# Designing a nanobody against Shigella dysenteriae acyl carrier protein

The target is an acyl carrier protein from Shigella dysenteriae. The site is a mostly helical surface with adjoining loops, where hydrophobic side chains lie among acidic and polar ones.

Target sequence: MIKEKILSIVAFCYGIAYSKLSEETKFIEDLSADSLSLIEMLDMISFEFNLRIDESALEHIITIGDLISVVKNSTKSI

Starting nanobody sequence: QVQLVETGGGLVQPGGSLRLSCTASGYTASNALLNWVRQAPGKGLEWLSGIFVENGFTYYVDSVKGRFTISRDNAKNTLYLQMNSLQPDDTAVYFCARTERLGRHRIERYWGQGTQVTVSS

Structure prediction before any mutation:
């Protein structure tokens, strides 16, 4: 559920087919992400999960798996 | 610029059904995420369901799974929420939201005005 939703959001943000993404996908190396695209993606994640995720989280997000972990930890803080 | 208009709200008895519609006007991008969101009296926003236009992937929060169905009609540029087995705690203003990807660095969000749903004997 959380994983599938996150993968769909990443696919949306980067215009990449959902089937080409995995937890091992690296934002910079595999998706050609830059700092602005990462900030925009985090904003969308925050919106869709009704969460507050700060830009400082980007220091810990290299792969989609890292993003999934950040979101799961944020939802545990309910 | 996109404008969203919700319709279909109203007063219904417990156990009843309603179908909400959200019609988009203006130029719309094909790469979009559509949501239904509600706000109960005195509470914050609750994201209920979403659908990605490009691949049709849908999701629901647990509280509405099995009772609510999101769908869309591209020809009418309309998003639907079929709500069955309604209960008093479903009483809220229901909003549609449309998030469009217009470019790698341009994501736009649009909200409707909301439609009231009241479930009461």
């Amino acid at each position: 559920m959380i994983k599938e939703k996150i993968l769909s959001i990443v696919a949306f943000c980067y215009g990449i087919a959902y089937s080409k993404l995995s937890e091992e996908t690296k934002f910079i190396e595999d998706l050609s992400a830059d700092s602005l695209s990462l900030i925009e993606m985090l904003d969308m994640i925050s919106f869709e999960f009704n969460l507050r995720i700060d830009e400082s989280a980007l220091e810990h997000i290299i792969t989609i798996g890292d993003l999934i972990s950040v979101v799961k930890n944020s939802t545990k803080s309910i | 610029q996109v404008q969203l208009v919700e319709t279909g709200g109203g007063l219904v008895q417990p156990g009843g059904s309603l179908r909400l519609s959200c019609t988009a006007s203006g130029y719309t991008a094909s790469n979009a995420l559509l949501n239904w969101v509600r706000q109960a009296p005195g509470k914050g926003l609750e994201w209920l369901s979403g659908i990605f236009v490009e691949n049709g992937f849908t999701y629901y929060v647990d509280s509405v799974k099995g009772r609510f169905t999101i769908s869309r009609d591209n020809a009418k540029n309309t998003l639907y929420l079929q709500m069955n087995s309604l209960q008093p705690d479903d009483t809220a203003v229901y909003f549609c939201a449309r998030t469009e990807r217009l470019g790698r660095h341009r994501i736009e969000r649009y909200w409707g005005q909301g439609t009231q749903v009241t479930v009461s004997s």

All structures here are computed models of target and binder, and all outcomes are predictions rather than measurements. Numbering runs sequentially along each chain and follows no antibody scheme. Mutations are always in the binder, whose variable loops are CDR1, CDR2 and CDR3. Each variant is made from and compared with the reference, the best design so far, beginning with the starting nanobody.

1. What does p.Glu100Arg/p.Arg101Lys do in CDR3? The predicted effect is negative. In the reference, Glu100 only grazes target Phe12, while Arg101 lies against target Phe12 and Cys13 and hydrogen-bonds to the latter's backbone. Lysine keeps the charge but may fit less well than arginine's flat guanidinium group. The variant has no reliable placement in which to check this.

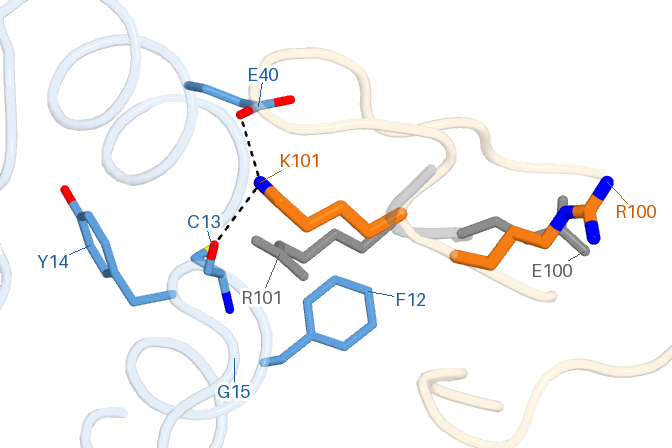
Binder p.Glu100Arg/p.Arg101Lys near target Phe12 and Cys13, with old side chains gray, new ones orange and target residues blue. Throughout, dashed lines are the polar contacts of just the one model drawn; the text counts only contacts that most of the models share.

2. How does p.Leu33Val/p.Asn55Tyr/p.Ile107Leu/p.Arg109Thr, spanning all three loops, fare? It scores far below the reference, and its position is uncertain. Leu33 normally meets target Met44 and Glu48, and Arg109 meets target Phe47, so the shorter valine and threonine may fall short. Asn55 and Ile107 make only faint contacts beforehand.

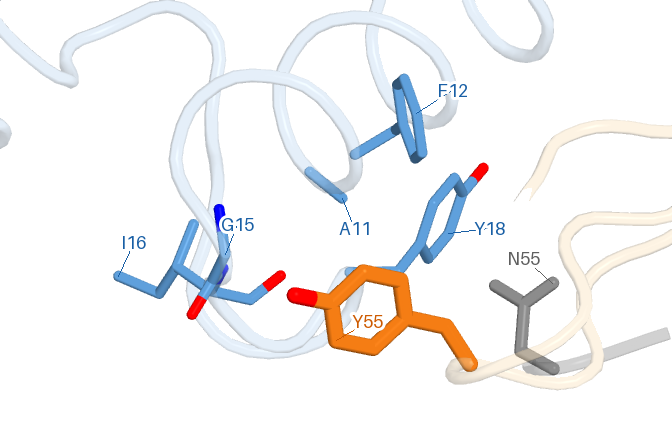
Binder p.Asn55Tyr with target Phe12, Ile16 and Tyr18.

3. What follows from p.His105Arg/p.Arg109Ala in CDR3? A predicted loss follows, with no dependable model of the complex. His105 rests on target Leu36 and Ser37, where a long, charged arginine may fit poorly. Alanine also removes most of the side chain that reaches target Phe47.

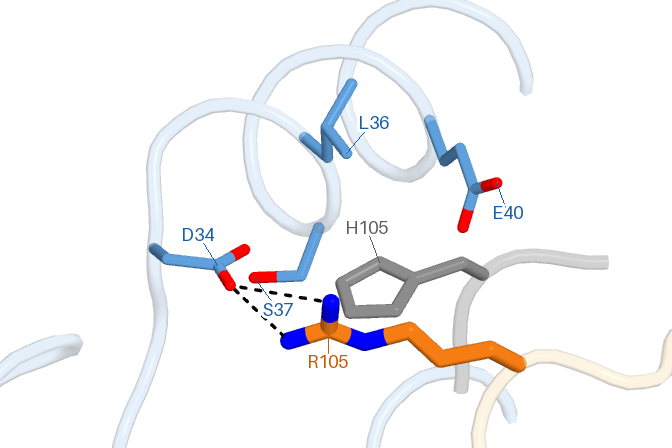
Binder p.His105Arg with target Leu36, Ser37 and Glu40.

4. How does p.Leu33His/p.His105Thr, in CDR1 and CDR3, compare? It is predicted to be severely damaging and cannot be placed with confidence. Polar histidine is plausibly a poorer partner than leucine for hydrophobic target Met44, although the change beside target Leu36 and Ser37 could contribute.

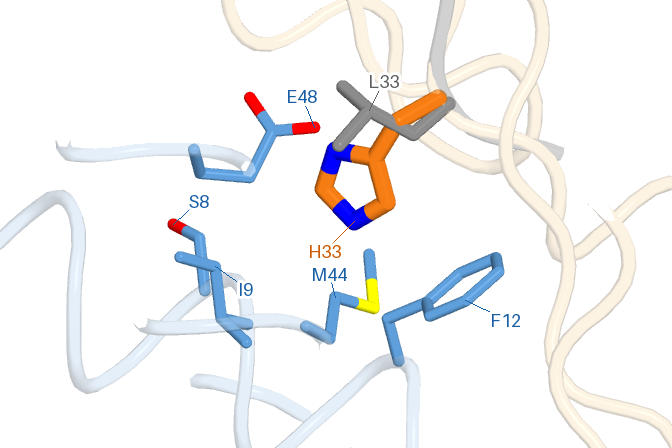
Binder p.Leu33His, overlaid on the reference pose, with target Phe12, Met44 and Glu48.

5. What comes of p.Phe52Tyr/p.Thr99Ser/p.Arg101Tyr/p.Arg109Leu in CDR2 and CDR3? The predicted loss is large. Phe52, Thr99 and Arg101 all touch target Phe12, so its surroundings gain a hydroxyl, lose a methyl and acquire a rigid ring at once. That may spoil the fit, but the new contacts are unresolved.

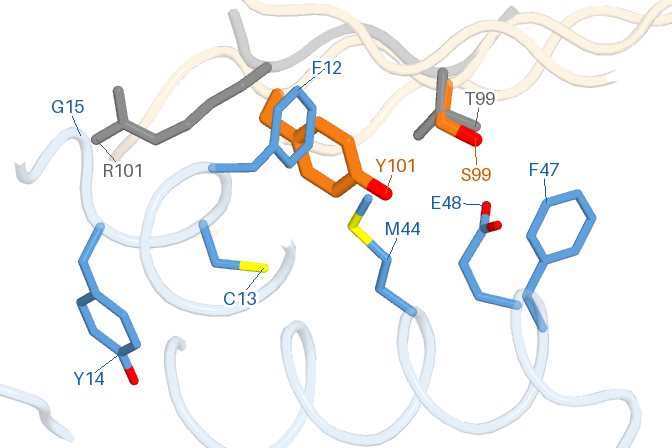
Binder p.Thr99Ser/p.Arg101Tyr, overlaid on the reference pose, with target Phe12, Cys13 and Met44.

6. Where does p.Ala32Met/p.Arg101Asn, in CDR1 and CDR3, leave the design? It is predicted to be tolerated, scoring about level, and the reference stays. Met32 skims target Phe12 just as alanine does. Asn101 sits against that ring and hydrogen-bonds to the backbone of target Phe12 and Cys13, suggesting that this position can work without a positive charge.

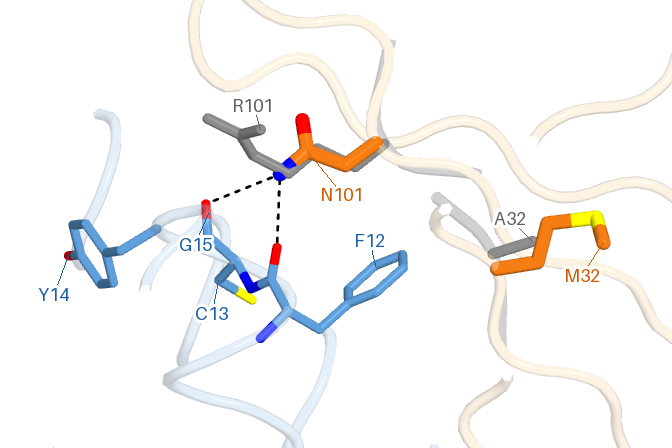
Binder p.Ala32Met/p.Arg101Asn with target Phe12 and Cys13.

7. What does p.Phe57Ser/p.Arg101Met do in CDR2 and CDR3? The predicted effect is positive, and this variant becomes the reference. Ser57 gives up phenylalanine's contacts with target Glu4, Lys5 and Ser8, a polar patch that may offer a ring little. Flexible, nonpolar Met101 still covers target Phe12 and Cys13, without the hydrogen bond. Elsewhere, Leu33 gains target Phe12, and binder Asn35 and Val37 reach target Phe47, while Tyr59 loses its bond to target Glu48. Broader hydrophobic contact may explain the gain, but neither mutation is isolated.

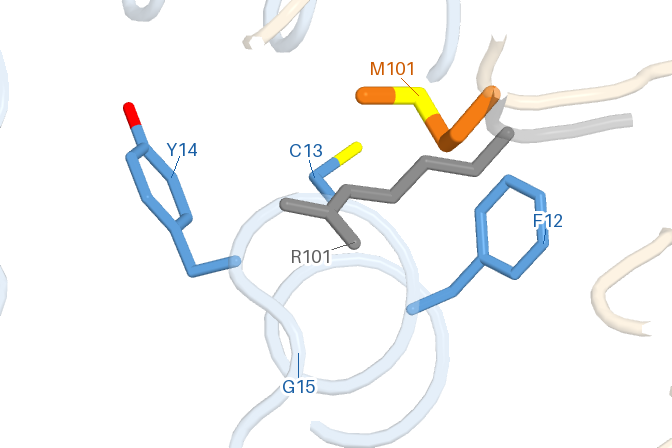
Binder p.Arg101Met with target Phe12 and Cys13.

8. How does p.Asn31Asp/p.Met101Arg/p.Ile107Leu/p.Arg109Asp fare in CDR1 and CDR3? It scores far below the new reference, without a trustworthy pose. Beforehand, Asn31 touches target Phe12, Ile107 target Glu40, and Arg109 target Phe47. The aspartates would bring negative charge to aromatic patches on an already acidic surface, a plausible cost.

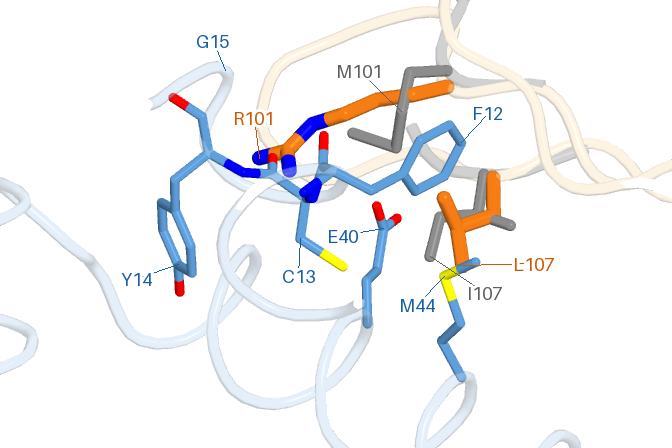
Binder p.Met101Arg/p.Ile107Leu, overlaid on the reference pose, with target Phe12, Cys13 and Glu40.

9. What is the effect of p.His105Ser/p.Arg109Leu in CDR3? It is predicted to be strongly negative. His105 contacts target Ser37 and Arg109 contacts target Phe47, but their replacements cannot be located reliably. Leucine could in principle suit a phenyl ring, so arginine's reach or charge may matter, unless serine is responsible.

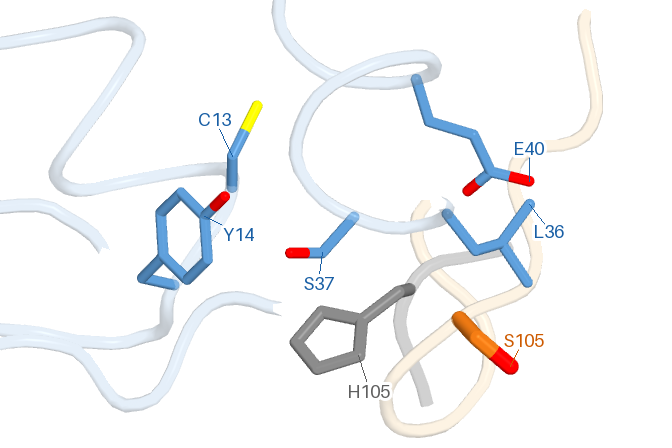
Binder p.His105Ser, overlaid on the reference pose, with target Leu36 and Ser37.

10. What comes of p.Ala97Met/p.Thr99Asp/p.Met101Arg/p.His105Ser in CDR3? It is predicted to be advantageous and becomes the reference, retaining Ser57. The longer Met97 settles against target Phe47, which alanine hardly reaches. Arg101 hydrogen-bonds to the backbone of target Phe12 and lies along target Phe12, Cys13 and Gly15, while Ser105 keeps contact with target Ser37. Asp99, like threonine, touches target Phe12 and Met44, though its charge sits unfavorably near target Glu48. Elsewhere, Ile107 gains target Phe12, Tyr59 bonds to the backbone of target Glu4, and Asn35 loses its hold on target Phe47 and Glu48. Fuller coverage of both rings may outweigh the repulsion, but the credit belongs to the set.

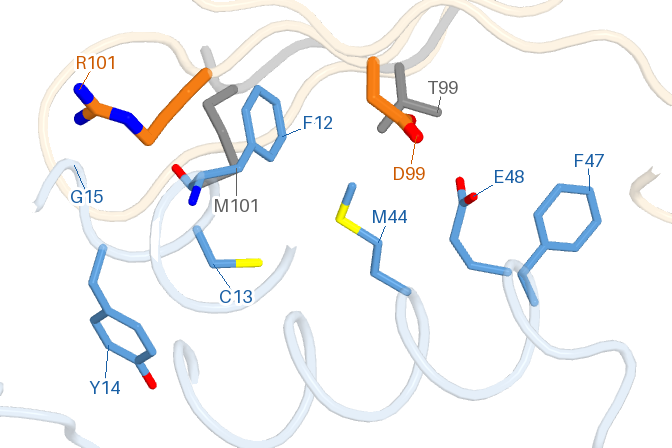
Binder p.Thr99Asp/p.Met101Arg with target Phe12, Cys13, Met44 and Glu48.

11. How does p.Leu33Phe/p.Asn35Ile in CDR1 compare? It brings a large predicted loss. Phe33 keeps leucine's contacts with target Phe12 and Met44 and adds target Glu48, which Ile35, like asparagine, only brushes. Binder Asp99 loses contact with target Met44. Crowding by the ring, or nonpolar groups around a carboxylate, may be the cause.

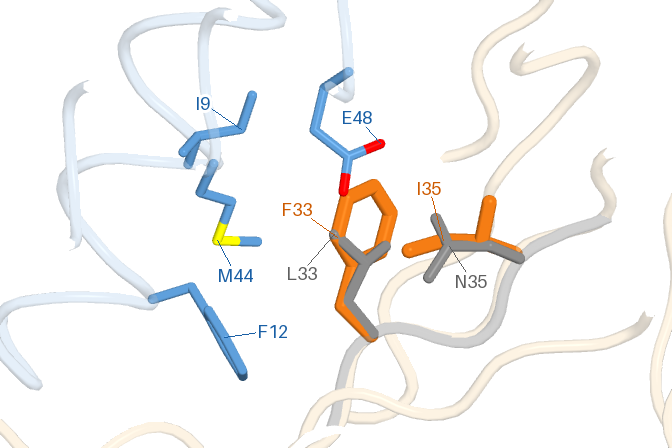
Binder p.Leu33Phe/p.Asn35Ile with target Phe12, Met44 and Glu48.

12. What happens with p.Asn35Thr/p.Phe52Ile in CDR1 and CDR2? The variant scores far below the reference and has no clear placement. Phe52 spreads across target Ser8, Ile9 and Phe12, a surface that branched isoleucine may cover poorly. Asn35 scarcely meets target Glu48, but its replacement cannot be ruled out as a cause.

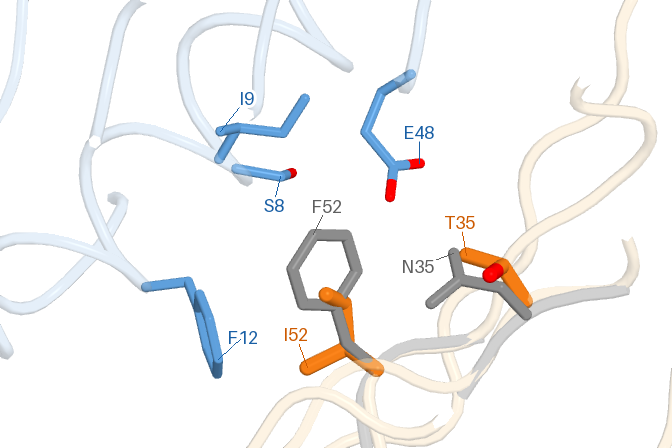
Binder p.Asn35Thr/p.Phe52Ile, overlaid on the reference pose, with target Ile9, Phe12 and Glu48.

13. What does p.Ser105Arg/p.Ile107Leu/p.Glu108Leu/p.Arg109Ala do in CDR3? It is predicted to be highly damaging. In the reference, Ser105 meets target Ser37 and Ile107 meets target Phe12, while binder Glu108 has no stable partner and Arg109 now makes only glancing contact. Altered bulk, branching and charge could reshape the loop, though the model is too uncertain to tell.

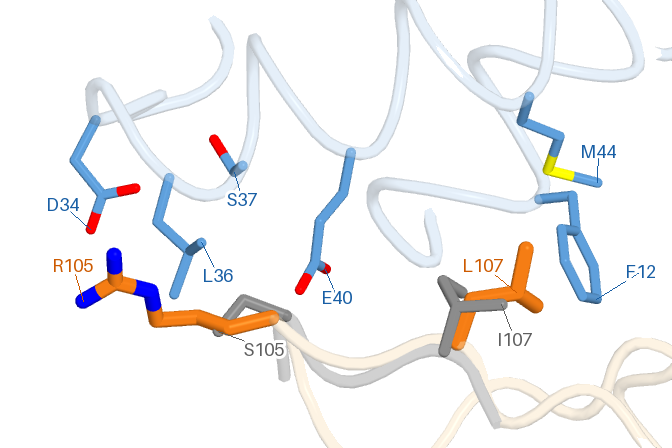
Binder p.Ser105Arg/p.Ile107Leu, overlaid on the reference pose, with target Phe12, Ser37 and Glu40.

14. Where does p.Asn35His/p.Tyr59Gly, in CDR1 and CDR2, leave the design? It scores far below the reference, with its pose undetermined. Tyr59 lies along target Glu4, Lys5 and Ser8, hydrogen-bonding to the glutamate's backbone and to the serine. Glycine has no side chain to do this work, which probably contributes.

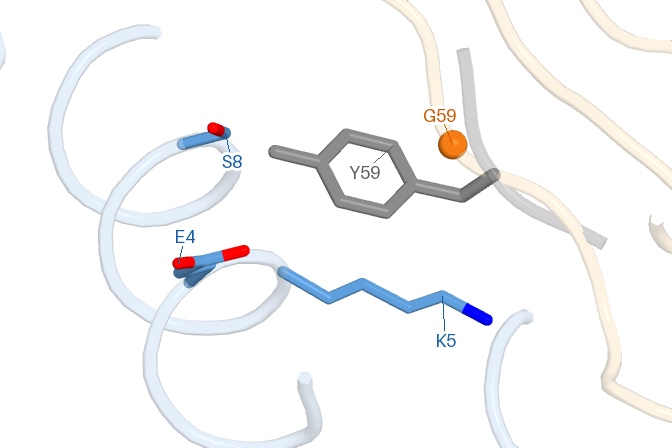
Binder p.Tyr59Gly with target Glu4, Lys5 and Ser8.

15. How does p.Phe52Met/p.Glu100Trp fare in CDR2 and CDR3? The predicted effect is sharply negative. Met52 keeps target Ser8 and Phe12 but loses target Ile9, and Trp100, despite its size, still only grazes target Phe12. Binder Tyr59 also loses its backbone bond and its packing against target Glu4 and Ser8. The Phe52 ring may therefore help seat CDR2 along this helix.

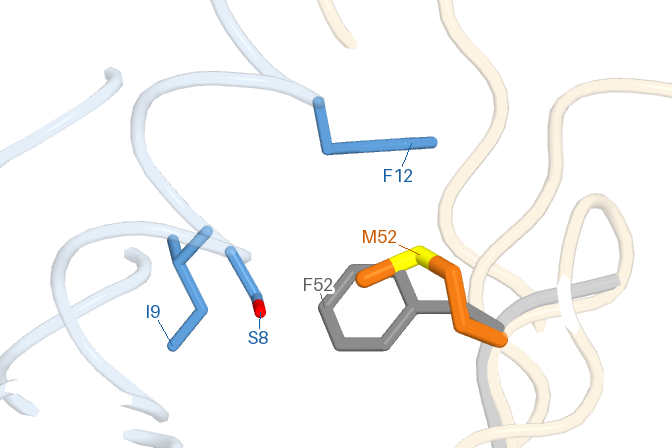
Binder p.Phe52Met with target Ser8, Ile9 and Phe12.

16. What follows from p.Tyr59Leu/p.Arg101Ile/p.Ile107Lys/p.Arg109Tyr in CDR2 and CDR3? A large loss is predicted, and no convincing complex emerges. The Leu59 and Ile101 side chains cannot hydrogen-bond to the target backbone, and Lys107 puts a charge where isoleucine meets target Phe12. Any of these could contribute.

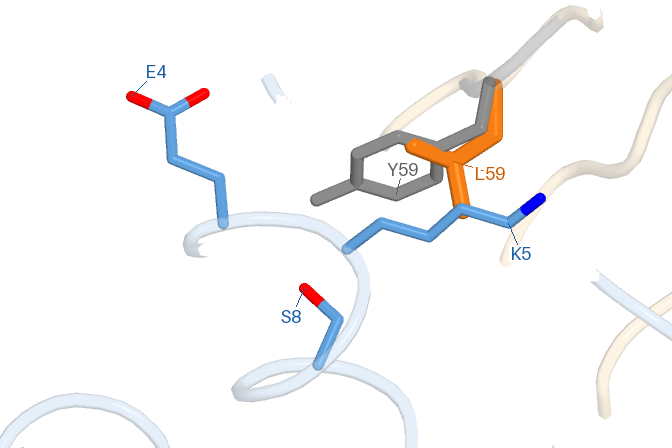
Binder p.Tyr59Leu, overlaid on the reference pose, with target Glu4, Lys5 and Ser8.

17. What is the effect of p.Asn35Asp/p.Arg101Leu/p.Arg104Lys/p.Arg106Asn in CDR1 and CDR3? It is predicted to be very damaging, with the new contacts unresolved. Arg101 and Arg104 bond to the backbone of target Phe12 and Ser32, respectively, and Arg106 brushes target Glu40. The variant risks those bonds, sheds positive charge and adds an acid near target Glu48, all plausible costs.

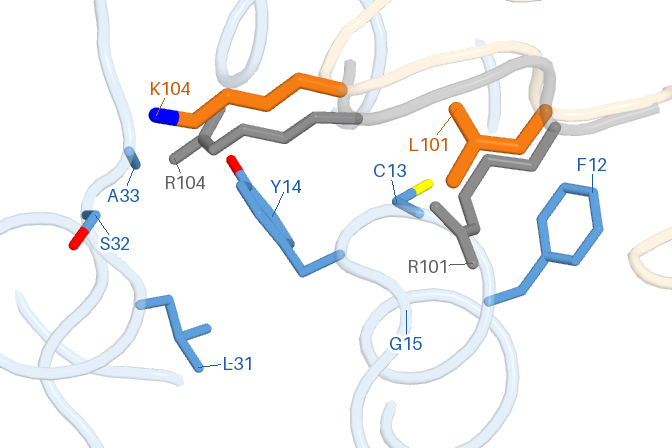
Binder p.Arg101Leu/p.Arg104Lys, overlaid on the reference pose, with target Phe12, Cys13 and Ser32.

18. What happens with p.Ser105Arg/p.Arg109Leu in CDR3? The predicted loss is large. Position 105 leaves target Ser37, and position 109 loses its light touch on target Asp43, Met44 and Phe47. The binder shifts, gaining hydrogen bonds to target Ser8 and the backbone of target Phe12, but Leu33, Val37 and Trp47 part from target Met44, Phe47 and Lys5, respectively. The new bonds apparently do not repay the lost packing.

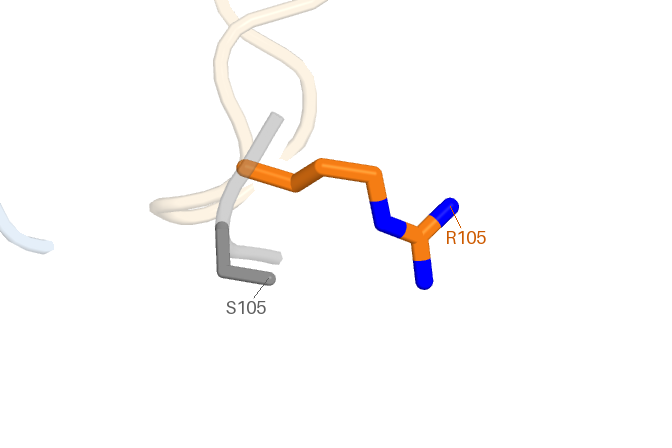
Binder p.Ser105Arg, with the old binder overlaid on the new pose and no target residue near enough to draw.

The best design is variant 10, which scores far above the start. It carries p.Phe57Ser/p.Ala97Met/p.Thr99Asp/p.His105Ser, with position 101 back at arginine, and its interface is modeled with confidence.

Final sequence: QVQLVETGGGLVQPGGSLRLSCTASGYTASNALLNWVRQAPGKGLEWLSGIFVENGSTYYVDSVKGRFTISRDNAKNTLYLQMNSLQPDDTAVYFCMRDERLGRSRIERYWGQGTQVTVSS

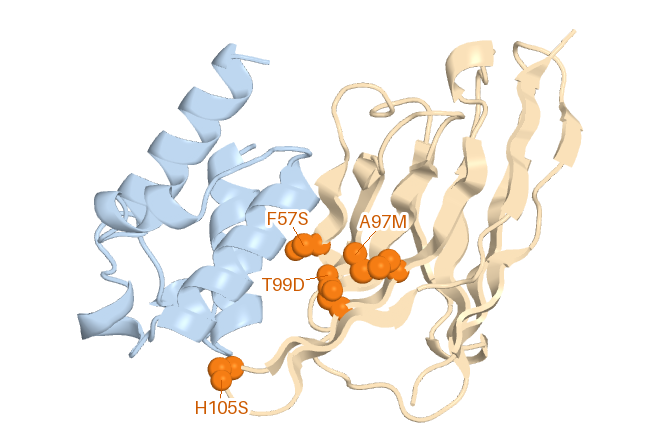
The whole final complex, with the target pale blue, the binder pale orange and side chains that differ from the start as orange spheres.

The predictions favor a binder that covers target Phe12 and Phe47. Binder Asn31, Leu33, Phe52, Asp99, Arg101 and Ile107 surround the first ring, with Leu33 and Asp99 also reaching target Met44. Hydrophobic Met97 and framework Val37, Trp47 and Trp111 meet the second. The favored binder side chains are a medium aliphatic one at 33, a phenyl ring at 52, and tyrosine at 59 for both packing and hydrogen bonds. Position 101 accepts arginine, methionine or asparagine in the combinations modeled, each touching target Phe12. Small serines suffice at 57 and 105, and Arg104 adds a bond to the target backbone.

The predictions disfavor variants that replace binder Leu33, Asn35, Phe52, Tyr59, Ile107 or Arg109, or that put arginine at 105. Contacts alone do not explain the pattern at Asn35 and Arg109, which end up only lightly engaged. Because every variant combines mutations, these preferences are inferences from groups of changes.